Interviewer: The target is a CENP-V/GFA domain-containing protein: MLEMSHVGSCLCNQVKFSVTNEINTVYHCHCSLCRKQTGTGANAATLVNKDKFEWLSGLELVRTYKKETGFTSSFCSQCGSPVPNLVGTTDFMWIPLGLLDKDIVVLKKLNFCIVSKSNWVNTVDADESYDELPTLNELNILFD

The starting nanobody, numbered sequentially along its chain, is: EVQLVESGGGLVQAGGSLRLSCVASGISVSGRAIAWYRQPPGNERDWVATIARVGTYYADSVKGRFTVSRDNAKNTLYLQMNSLEPEDTATYYCWDVKLLIWGQGTLVTVSS

Modelled complex:
Amino acid sequence: MLEMSHVGSCLCNQVKFSVTNEINTVYHCHCSLCRKQTGTGANAATLVNKDKFEWLSGLELVRTYKKETGFTSSFCSQCGSPVPNLVGTTDFMWIPLGLLDKDIVVLKKLNFCIVSKSNWVNTVDADESYDELPTLNELNILFD
Amino acid sequence: EVQLVESGGGLVQAGGSLRLSCVASGISVSGRAIAWYRQPPGNERDWVATIARVGTYYADSVKGRFTVSRDNAKNTLYLQMNSLEPEDTATYYCWDVKLLIWGQGTLVTVSS
């Protein structure tokens, strides 16, 4: 069985990771935490099972901020790039799409938390949109 | 105590080949992500390659010339270096990606 392998890296190229699964479903999340984590109008990302994720280099540079609610933000301490992190107690790794070294083939586009969208951000055309964050059961269906 | 010990460095002519070893003790190398780095004289440490649980990954500068492998029975990782160039001159280190443990390094000098 041949699986597609994707490599990503931070701005300074020292933190590197691999995803050994196809990445075909992407989302934009408009919640305030995602906006503050990324410093942009939405978090453009995907979720992958942690068993398909591996660090390749630079893990010693990764720092993690965790809110009491369980929200986490991992970043490269050298360059500041947000880098992947485990999503709470789930089996999902959060993958910021801007870190991927090569383009992907997108088959499904999602919007999350559209009720929290900033008025200066246009909604991305999407196949499905959610007012809030999908439930864990919905995420399991959407991403694996 | 967990340790990684590199060996196999030396002086080699350009175009030549060399195989480096990284012997682990205190842990099994099986299924672990272990990287090779190199530090050229007077420069910072650069990533060379990683053997992960799934797959092997290489810096562009060494792709096609270097091969990383593991021998679980000997608890050893190898870096096979072919078509060596003077720019490959460096101290080579193995590094356990999750435990953040360096070896002591082995010097490779590639002459003219």
């Amino acid at each position: 069985m041949l699986e597609m392998s994707h490599v990503g890296s931070c701005l300074c190229n020292q933190v590197k990771f691999s995803v050994t699964n196809e990445i075909n479903t992407v989302y934009h999340c408009h919640c305030s935490l995602c906006r503050k984590q990324t410093g942009t109008g939405a978090n453009a990302a995907t979720l992958v099972n942690k068993d398909k994720f591996e660090w390749l280099s630079g893990l010693e540079l990764v720092r993690t901020y965790k809110k009491e609610t369980g929200f986490t933000s991992s970043f490269c301490s050298q360059c500041g790039s947000p880098v992947p992190n485990l999503v709470g107690t789930t089996d999902f790794m959060w993958i910021p799409l801007g870190l991927l070294d090569k383009d992907i083939v997108v088959l499904k586009k999602l919007n999350f938390c559209i009720v929290s969208k900033s008025n200066w951000v246009n909604t991305v055309d999407a196949d499905e949109s959610y007012d809030e964050l999908p439930t864990l059961n919905e995420l399991n269906i959407l991403f694996d | 105590e967990v340790q990684l010990v590199e060996s196999g460095g030396g002086l080699v002519q350009a175009g030549g080949s060399l195989r480096l070893s990284c012997v682990a003790s205190g842990i099994s190398v099986s299924g672990r992500a272990i990287a090779w780095y190199r530090q050229p004289p007077g420069n910072e440490r650069d990533w060379v390659a990683t053997i992960a649980r799934v797959g092997t990954y290489y810096a562009d500068s060494v792709k096609g010339r270097f091969t990383v492998s593991r021998d679980n029975a000997k608890n050893t990782l190898y870096l096979q270096m072919n078509s060596l160039e003077p720019e490959d001159t460096a101290t080579y280190y193995c590094w356990d990606v999750k435990l953040l443990i360096w070896g002591q390094g082995t010097l490779v000098t590639v002459s003219s």

Designer: Every complex here is a computer model, and every binding outcome is a prediction drawn from it rather than a measurement.

Interviewer: The first variant pairs Ala33Pro in CDR1 with Ala52Gly in CDR2. Both alanines graze the target's Glu54, with Ala33 also near its Trp55 and Ala52 near its Leu56. Is predicted binding tighter or looser?

Designer: Looser, so the starting design remains the incumbent. Pro33 rests against the target's Glu54 and binder Tyr57 gains a hydrogen bond to target Ser18. However, binder Val54 loses its backbone hydrogen bond to Glu54, and binder Trp95 leaves target Glu60. Proline restricts a backbone and glycine frees it, so either could shift the loops.

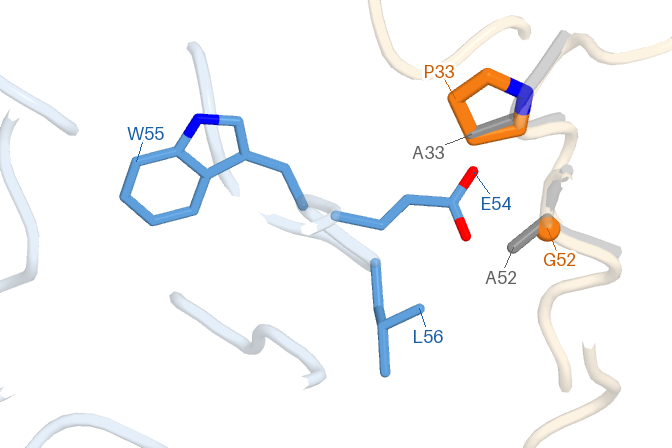
Ala33Pro and Ala52Gly, with old side chains in gray, new ones in orange, and target Glu54, Trp55 and Leu56 in blue. These views use one predicted model apiece and draw its polar contacts as dashes; only those that persist from model to model count as bonds in the text.

Interviewer: Lys98 in CDR3 only brushes the target's Leu59. True or false: Lys98Leu is predicted to bind less tightly than the incumbent.

Designer: False; modelled binding is roughly equal, and the incumbent stays. Leucine suits a hydrophobic neighbor in principle, but it makes the same faint contact, probably too little to matter.

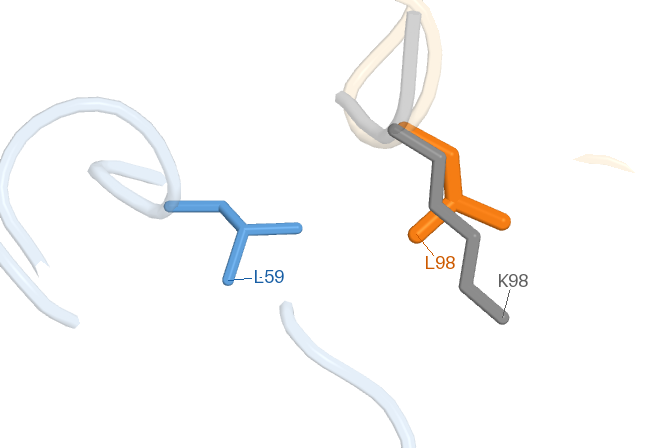
Lys98Leu beside target Leu59.

Interviewer: Now Ala52Gly comes with Gly55Phe in CDR2 and Leu100Ile in CDR3. Ala52 skims the target's Glu54 and Leu56, Gly55 has no lasting contact, and Leu100 lies against target Leu59 and Glu60. Which way does predicted binding move?

Designer: Upward, and all three mutations enter the new incumbent. Phe55 covers the target's Glu3, Ser5 and Thr20, while Ile100 keeps only Glu60. Binder Ala33 and Arg53 settle against target Glu54, though binder Val54 gives up Thr20 and its backbone hydrogen bond. The added aromatic surface might help, but this variant cannot apportion credit.

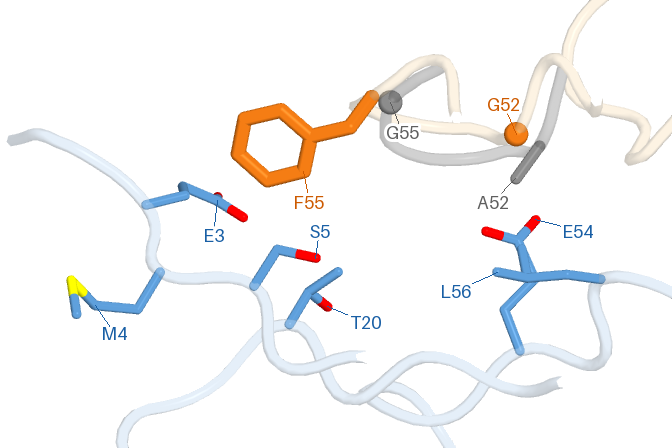
Gly55Phe and Ala52Gly with target Glu3, Met4, Ser5, Thr20, Glu54 and Leu56.

Interviewer: Phe55Gly removes that ring from the target's Glu3, Ser5 and Thr20, and Lys98Leu replaces the lysine near target Leu59. Tighter or looser in the model?

Designer: Neither, really, so the incumbent holds. Gly55 makes no stable contact, and Leu98 lightly touches the target's Trp55 and Leu59. The ring may contribute less than its contacts suggest, unless the leucine offsets its loss.

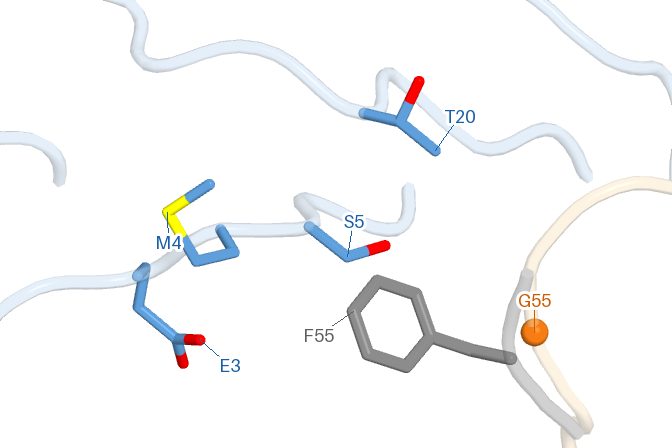
Phe55Gly with target Glu3, Met4, Ser5 and Thr20.

Interviewer: Consider Gly52Asn, Tyr57Thr and Ile100Asn. Gly52 is just within reach of target Glu54, and Ile100 leans on target Glu60. Tyr57, in CDR2, hydrogen-bonds to the target's Ser5 and lies across its Val7, Ser18 and Leu56. True or false: predicted binding weakens.

Designer: True, by a wide margin, and the variant is dropped. The model finds no reliable placement, so there are no new contacts to read. Threonine probably cannot span the surface tyrosine covers, but either asparagine could also be responsible.

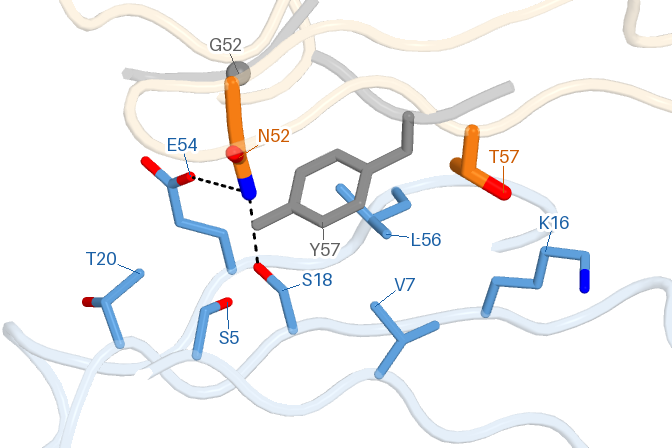
Tyr57Thr and Gly52Asn with target Ser5, Val7, Lys16, Ser18, Thr20, Glu54 and Leu56.

Interviewer: Arg53Asp and Val54Glu both fall in CDR2. Arg53 presses on the target's Glu54 and hydrogen-bonds to it through the backbone, while Val54 grazes target Glu3. Where does computed binding go?

Designer: Sharply downward, with no dependable pose, and the incumbent stands. The pair removes a positive charge and adds two negative ones near the target's Glu3, Asp51 and Glu54. Repulsion is a plausible explanation.

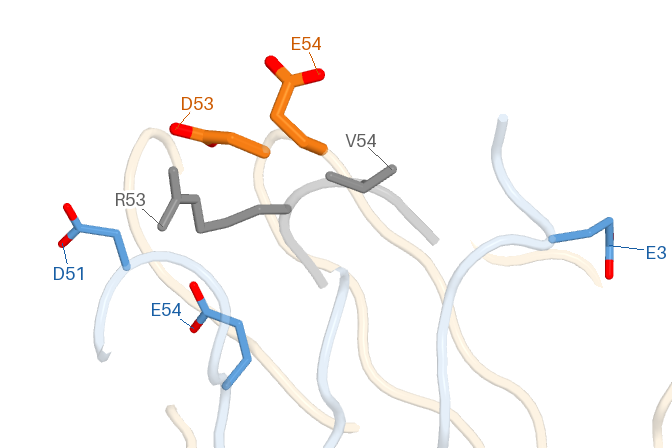
Arg53Asp and Val54Glu with target Glu3, Asp51 and Glu54.

Interviewer: Val97 in CDR3 nestles against the target's Trp55 and Leu56. Is binding expected to be tighter or looser after Val97Thr?

Designer: Looser, so valine stays. Thr97 only skims target Trp55, Leu56 and Leu59, and binder Ala33 loses its packing against target Glu54. Threonine has nearly valine's shape but trades a methyl for a hydroxyl, which suggests this patch prefers a nonpolar partner.

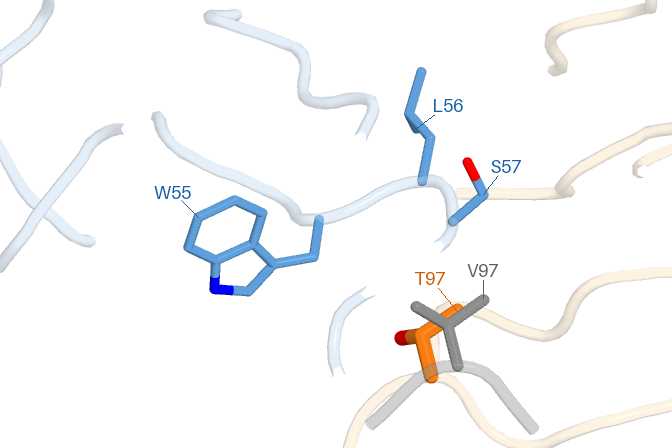
Val97Thr with target Trp55, Leu56 and Ser57.

Interviewer: Gly52 has just that faint contact with the target's Glu54. True or false: Gly52Lys binds less tightly in the prediction.

Designer: True, far less tightly, and glycine is kept. No convincing complex emerges, even though lysine could in principle pair with glutamate. I infer that space is tight here: alanine and glycine allow a pose, whereas the variants carrying asparagine or lysine have none.

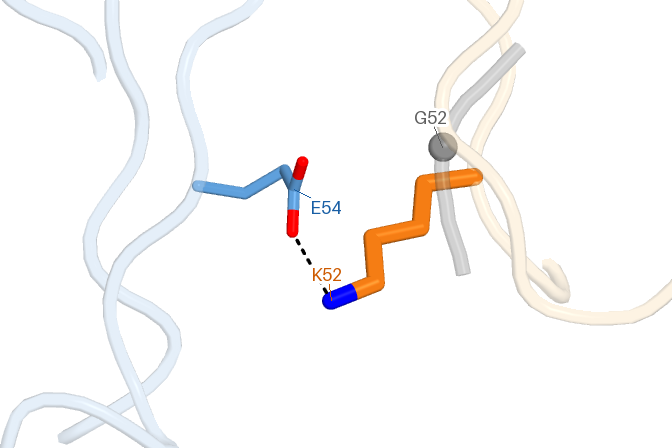
Gly52Lys beside target Glu54.

Interviewer: Next are Thr50Phe, Phe55Lys and Val97Tyr. Thr50, in CDR2, packs against the target's Leu56 and hydrogen-bonds to its backbone. Phe55 covers target Glu3, Ser5 and Thr20, and Val97 meets target Trp55 and Leu56. Which direction does modelled binding take?

Designer: Steeply downward, without a trustworthy pose, so none is retained. Phe50 cannot supply threonine's side-chain hydrogen bond, and two new rings may crowd the target's Leu56. The three effects cannot be separated.

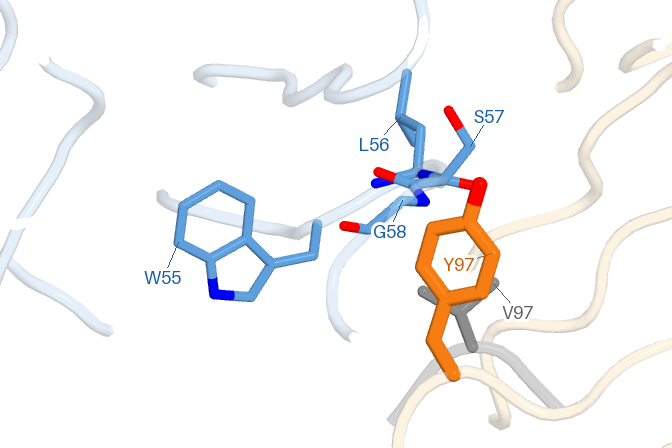
Val97Tyr, with the variant laid onto the incumbent's pose, near target Trp55, Leu56, Ser57 and Gly58.

Interviewer: Arg53Tyr changes the residue that packs against target Glu54 and shares a backbone hydrogen bond with it. Tighter or looser, as predicted?

Designer: Looser, and arginine remains. Tyr53 preserves both interactions, though binder Ala33 slips off target Glu54. The missing positive charge may be the cost, given the acidic surroundings.

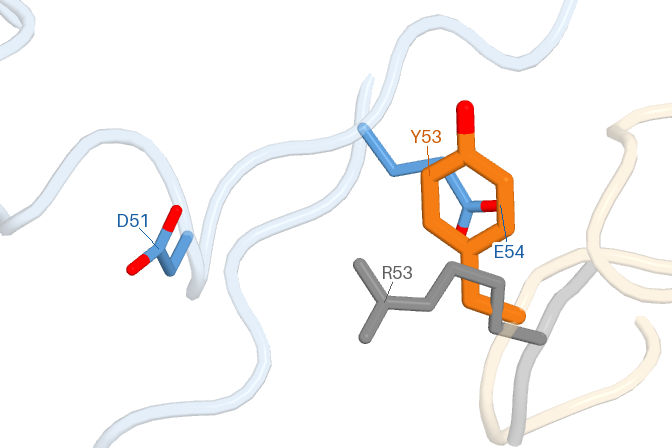
Arg53Tyr with target Asp51 and Glu54.

Interviewer: Phe55Gly again takes the ring off target Glu3, Ser5 and Thr20, this time with Lys98Glu at the position brushing target Leu59. True or false: computed binding is weaker.

Designer: False; it is about level, and the incumbent is unchanged. Gly55 has no persistent contact, while Glu98 rests on the target's Leu59. Position 98 seems to accept either charge, and the Phe55 ring again looks dispensable.

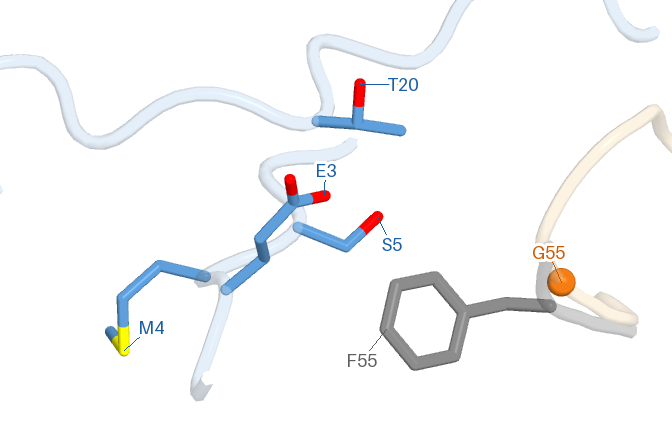
Phe55Gly with target Glu3, Met4, Ser5 and Thr20.

Interviewer: Take Tyr57Gln by itself. The tyrosine hydrogen-bonds to target Ser5 and covers target Val7, Ser18 and Leu56. Which way does the binding prediction move?

Designer: Far downward, so tyrosine stays. The model cannot settle on a pose, and this time a single mutation is responsible. Glutamine can form hydrogen bonds, but it probably cannot replace a broad, rigid ring against valine and leucine.

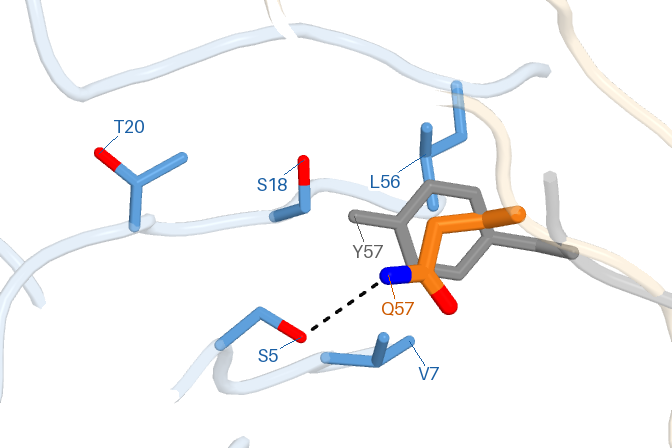
Tyr57Gln with target Ser5, Val7, Ser18, Thr20 and Leu56.

Interviewer: Ala33Pro and Lys98Leu now come together. Ala33 sits against the target's Glu54, and Lys98 grazes its Leu59. Is expected binding tighter or looser?

Designer: Tighter, and this becomes the incumbent. Pro33 lightly touches target Glu54 and Trp55, and Leu98 brushes target Trp55 and Leu59. Such faint contacts don't explain the gain. Proline might steady CDR1, but it also appears in a variant predicted to be weaker, so any benefit seems to depend on the surrounding sequence.

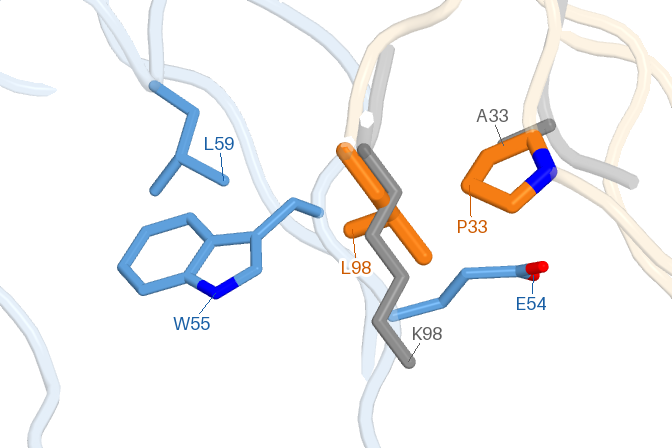
Ala33Pro and Lys98Leu with target Glu54, Trp55 and Leu59.

Interviewer: Val97Ile enlarges the side chain lying on the target's Trp55 and Leu56. True or false: it is modelled as binding less tightly.

Designer: False; the two are about even, and valine is retained. Ile97 keeps both contacts and also reaches target Leu59. Together with the threonine result, this suggests that nonpolar character matters more here than an extra carbon.

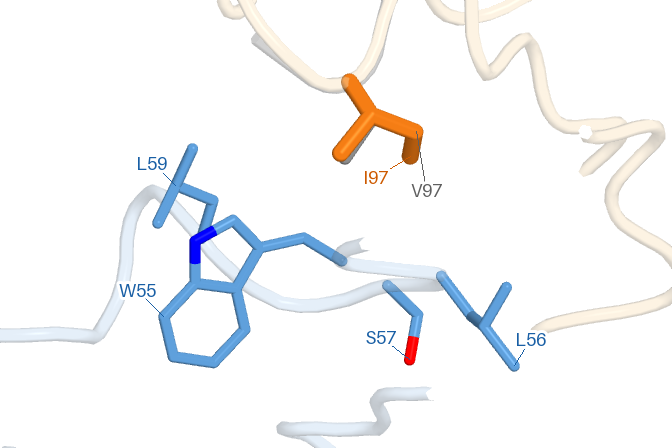
Val97Ile with target Trp55, Leu56, Ser57 and Leu59.

Interviewer: Try Val54Lys, Phe55Leu and Tyr57Gln. Val54 skims target Glu3, and Phe55 covers target Glu3, Ser5 and Thr20. Tyr57 now hydrogen-bonds to both target Ser5 and Ser18, besides packing against Val7, Ser18 and Leu56. Where does predicted binding head?

Designer: Downward, leaving the incumbent in place. Lys54 reaches the target's Thr20 but comes close to the like charge of its Lys52. Leu55 keeps only Ser5, and Gln57 touches Val7 and Leu56 without either hydrogen bond. Thinner packing and repulsion may both contribute. A pose does survive here, so the cost of Tyr57Gln apparently varies with context.

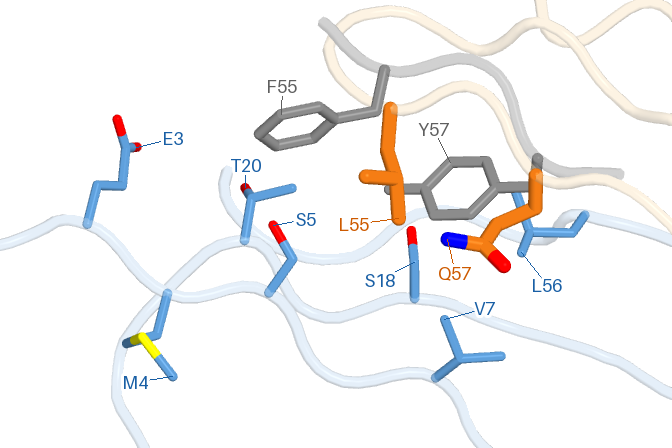
Tyr57Gln and Phe55Leu with target Glu3, Met4, Ser5, Val7, Ser18, Thr20 and Leu56.

Interviewer: Trp95 in CDR3 leans against the target's Glu60. Does the model make binding tighter or looser after Trp95Asn?

Designer: Tighter, giving a new incumbent. Asn95 has no regular contact with the target, but binder Leu98 now packs properly against target Trp55. Removing the bulky ring may let CDR3 settle onto that hydrophobic surface.

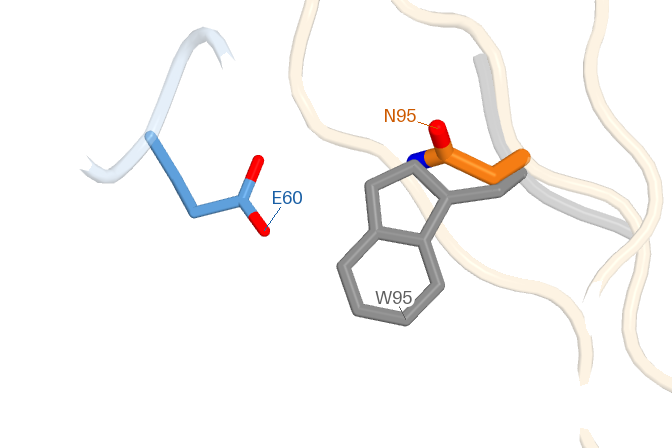
Trp95Asn beside target Glu60.

Interviewer: Now Thr50Tyr, Arg53Asn and Phe55Ala. Thr50 packs and hydrogen-bonds at target Leu56, and Phe55 covers target Glu3, Ser5 and Thr20. Arg53 by now hydrogen-bonds to the backbones of target Asp51 and Phe53, and adds a salt bridge to its hold on Glu54. True or false: predicted binding is weaker.

Designer: True, much weaker, with no credible pose, so the variant is discarded. Since position 55 tolerates even glycine, I suspect crowding at 50 or the loss of arginine's charge and reach, though neither is isolated.

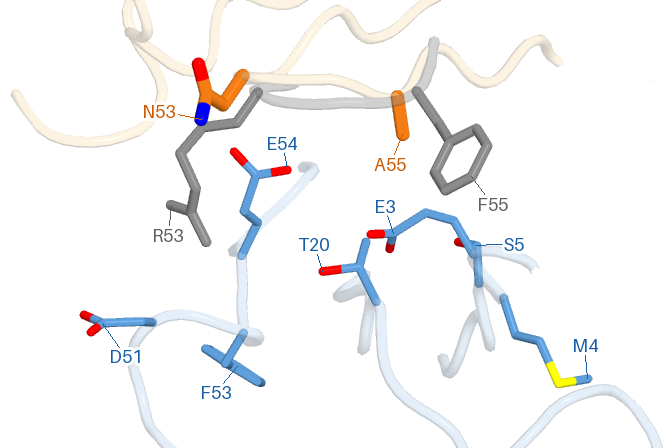
Arg53Asn and Phe55Ala, with the variant laid onto the incumbent's pose, near target Glu3, Met4, Ser5, Thr20, Asp51, Phe53 and Glu54.

Interviewer: Ala35Pro changes a CDR1 residue that grazes target Leu56, and Thr50Glu replaces the threonine that packs against that leucine and bonds to its backbone. Which direction does computed binding move?

Designer: Strongly downward, and the incumbent remains. The model gives no reliable arrangement. Glutamate may bury a charge against the leucine, while proline could distort the nanobody's own strand.

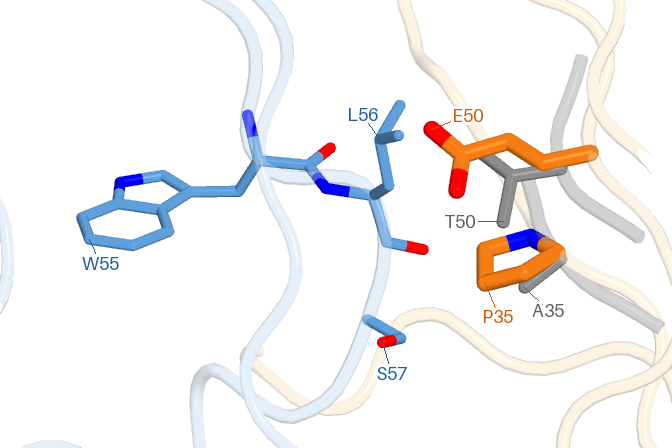
Thr50Glu and Ala35Pro, with the variant laid onto the incumbent's pose, near target Trp55, Leu56 and Ser57.

Interviewer: Which design is best overall?

Designer: The one carrying Ala33Pro, Ala52Gly, Gly55Phe, Trp95Asn, Lys98Leu and Leu100Ile. It has a confidently modelled interface and is predicted to bind far better than the start: EVQLVESGGGLVQAGGSLRLSCVASGISVSGRPIAWYRQPPGNERDWVATIGRVFTYYADSVKGRFTVSRDNAKNTLYLQMNSLEPEDTATYYCNDVLLIIWGQGTLVTVSS

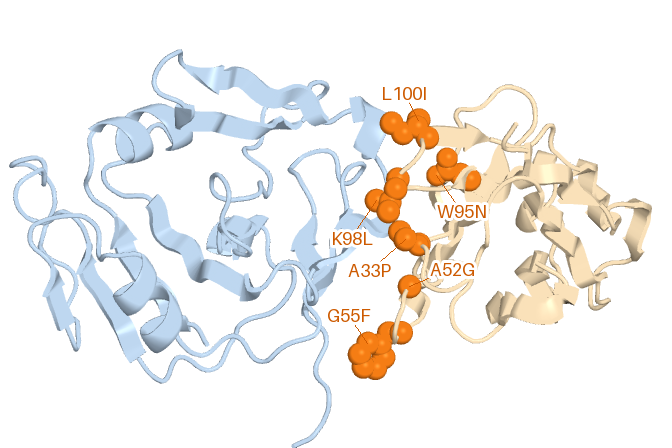
The whole final complex, with the target pale blue, the binder pale orange, and side chains that differ from the start as orange spheres.

Interviewer: What does this target want from a binder?

Designer: The predictions favor a close fit along the target's strand from Phe53 to Ser57. The clearest preferences on the binder are Tyr57, with its ring over target Val7 and Leu56 and its hydrogen bonds to Ser5 and Ser18; a positive Arg53 by target Asp51 and Glu54; and nonpolar valine or isoleucine at 97 against target Trp55 and Leu56. Thr50 also looks worth keeping for its bond to Leu56, although it is only ever changed alongside other positions.

Around that core, the models favor a tiny residue at 52 and asparagine over tryptophan at 95, with Pro33 and Leu98 helping as a pair. Binder Trp47 rests on target Lys16 and Ser57 but is untested, Ile100 meets target Glu60, and positions 55 and 98 appear forgiving. The predictions argue against bulk at 50 or 52, acidic residues together at 53 and 54, a polar side chain at 97, and giving up the ring at 57.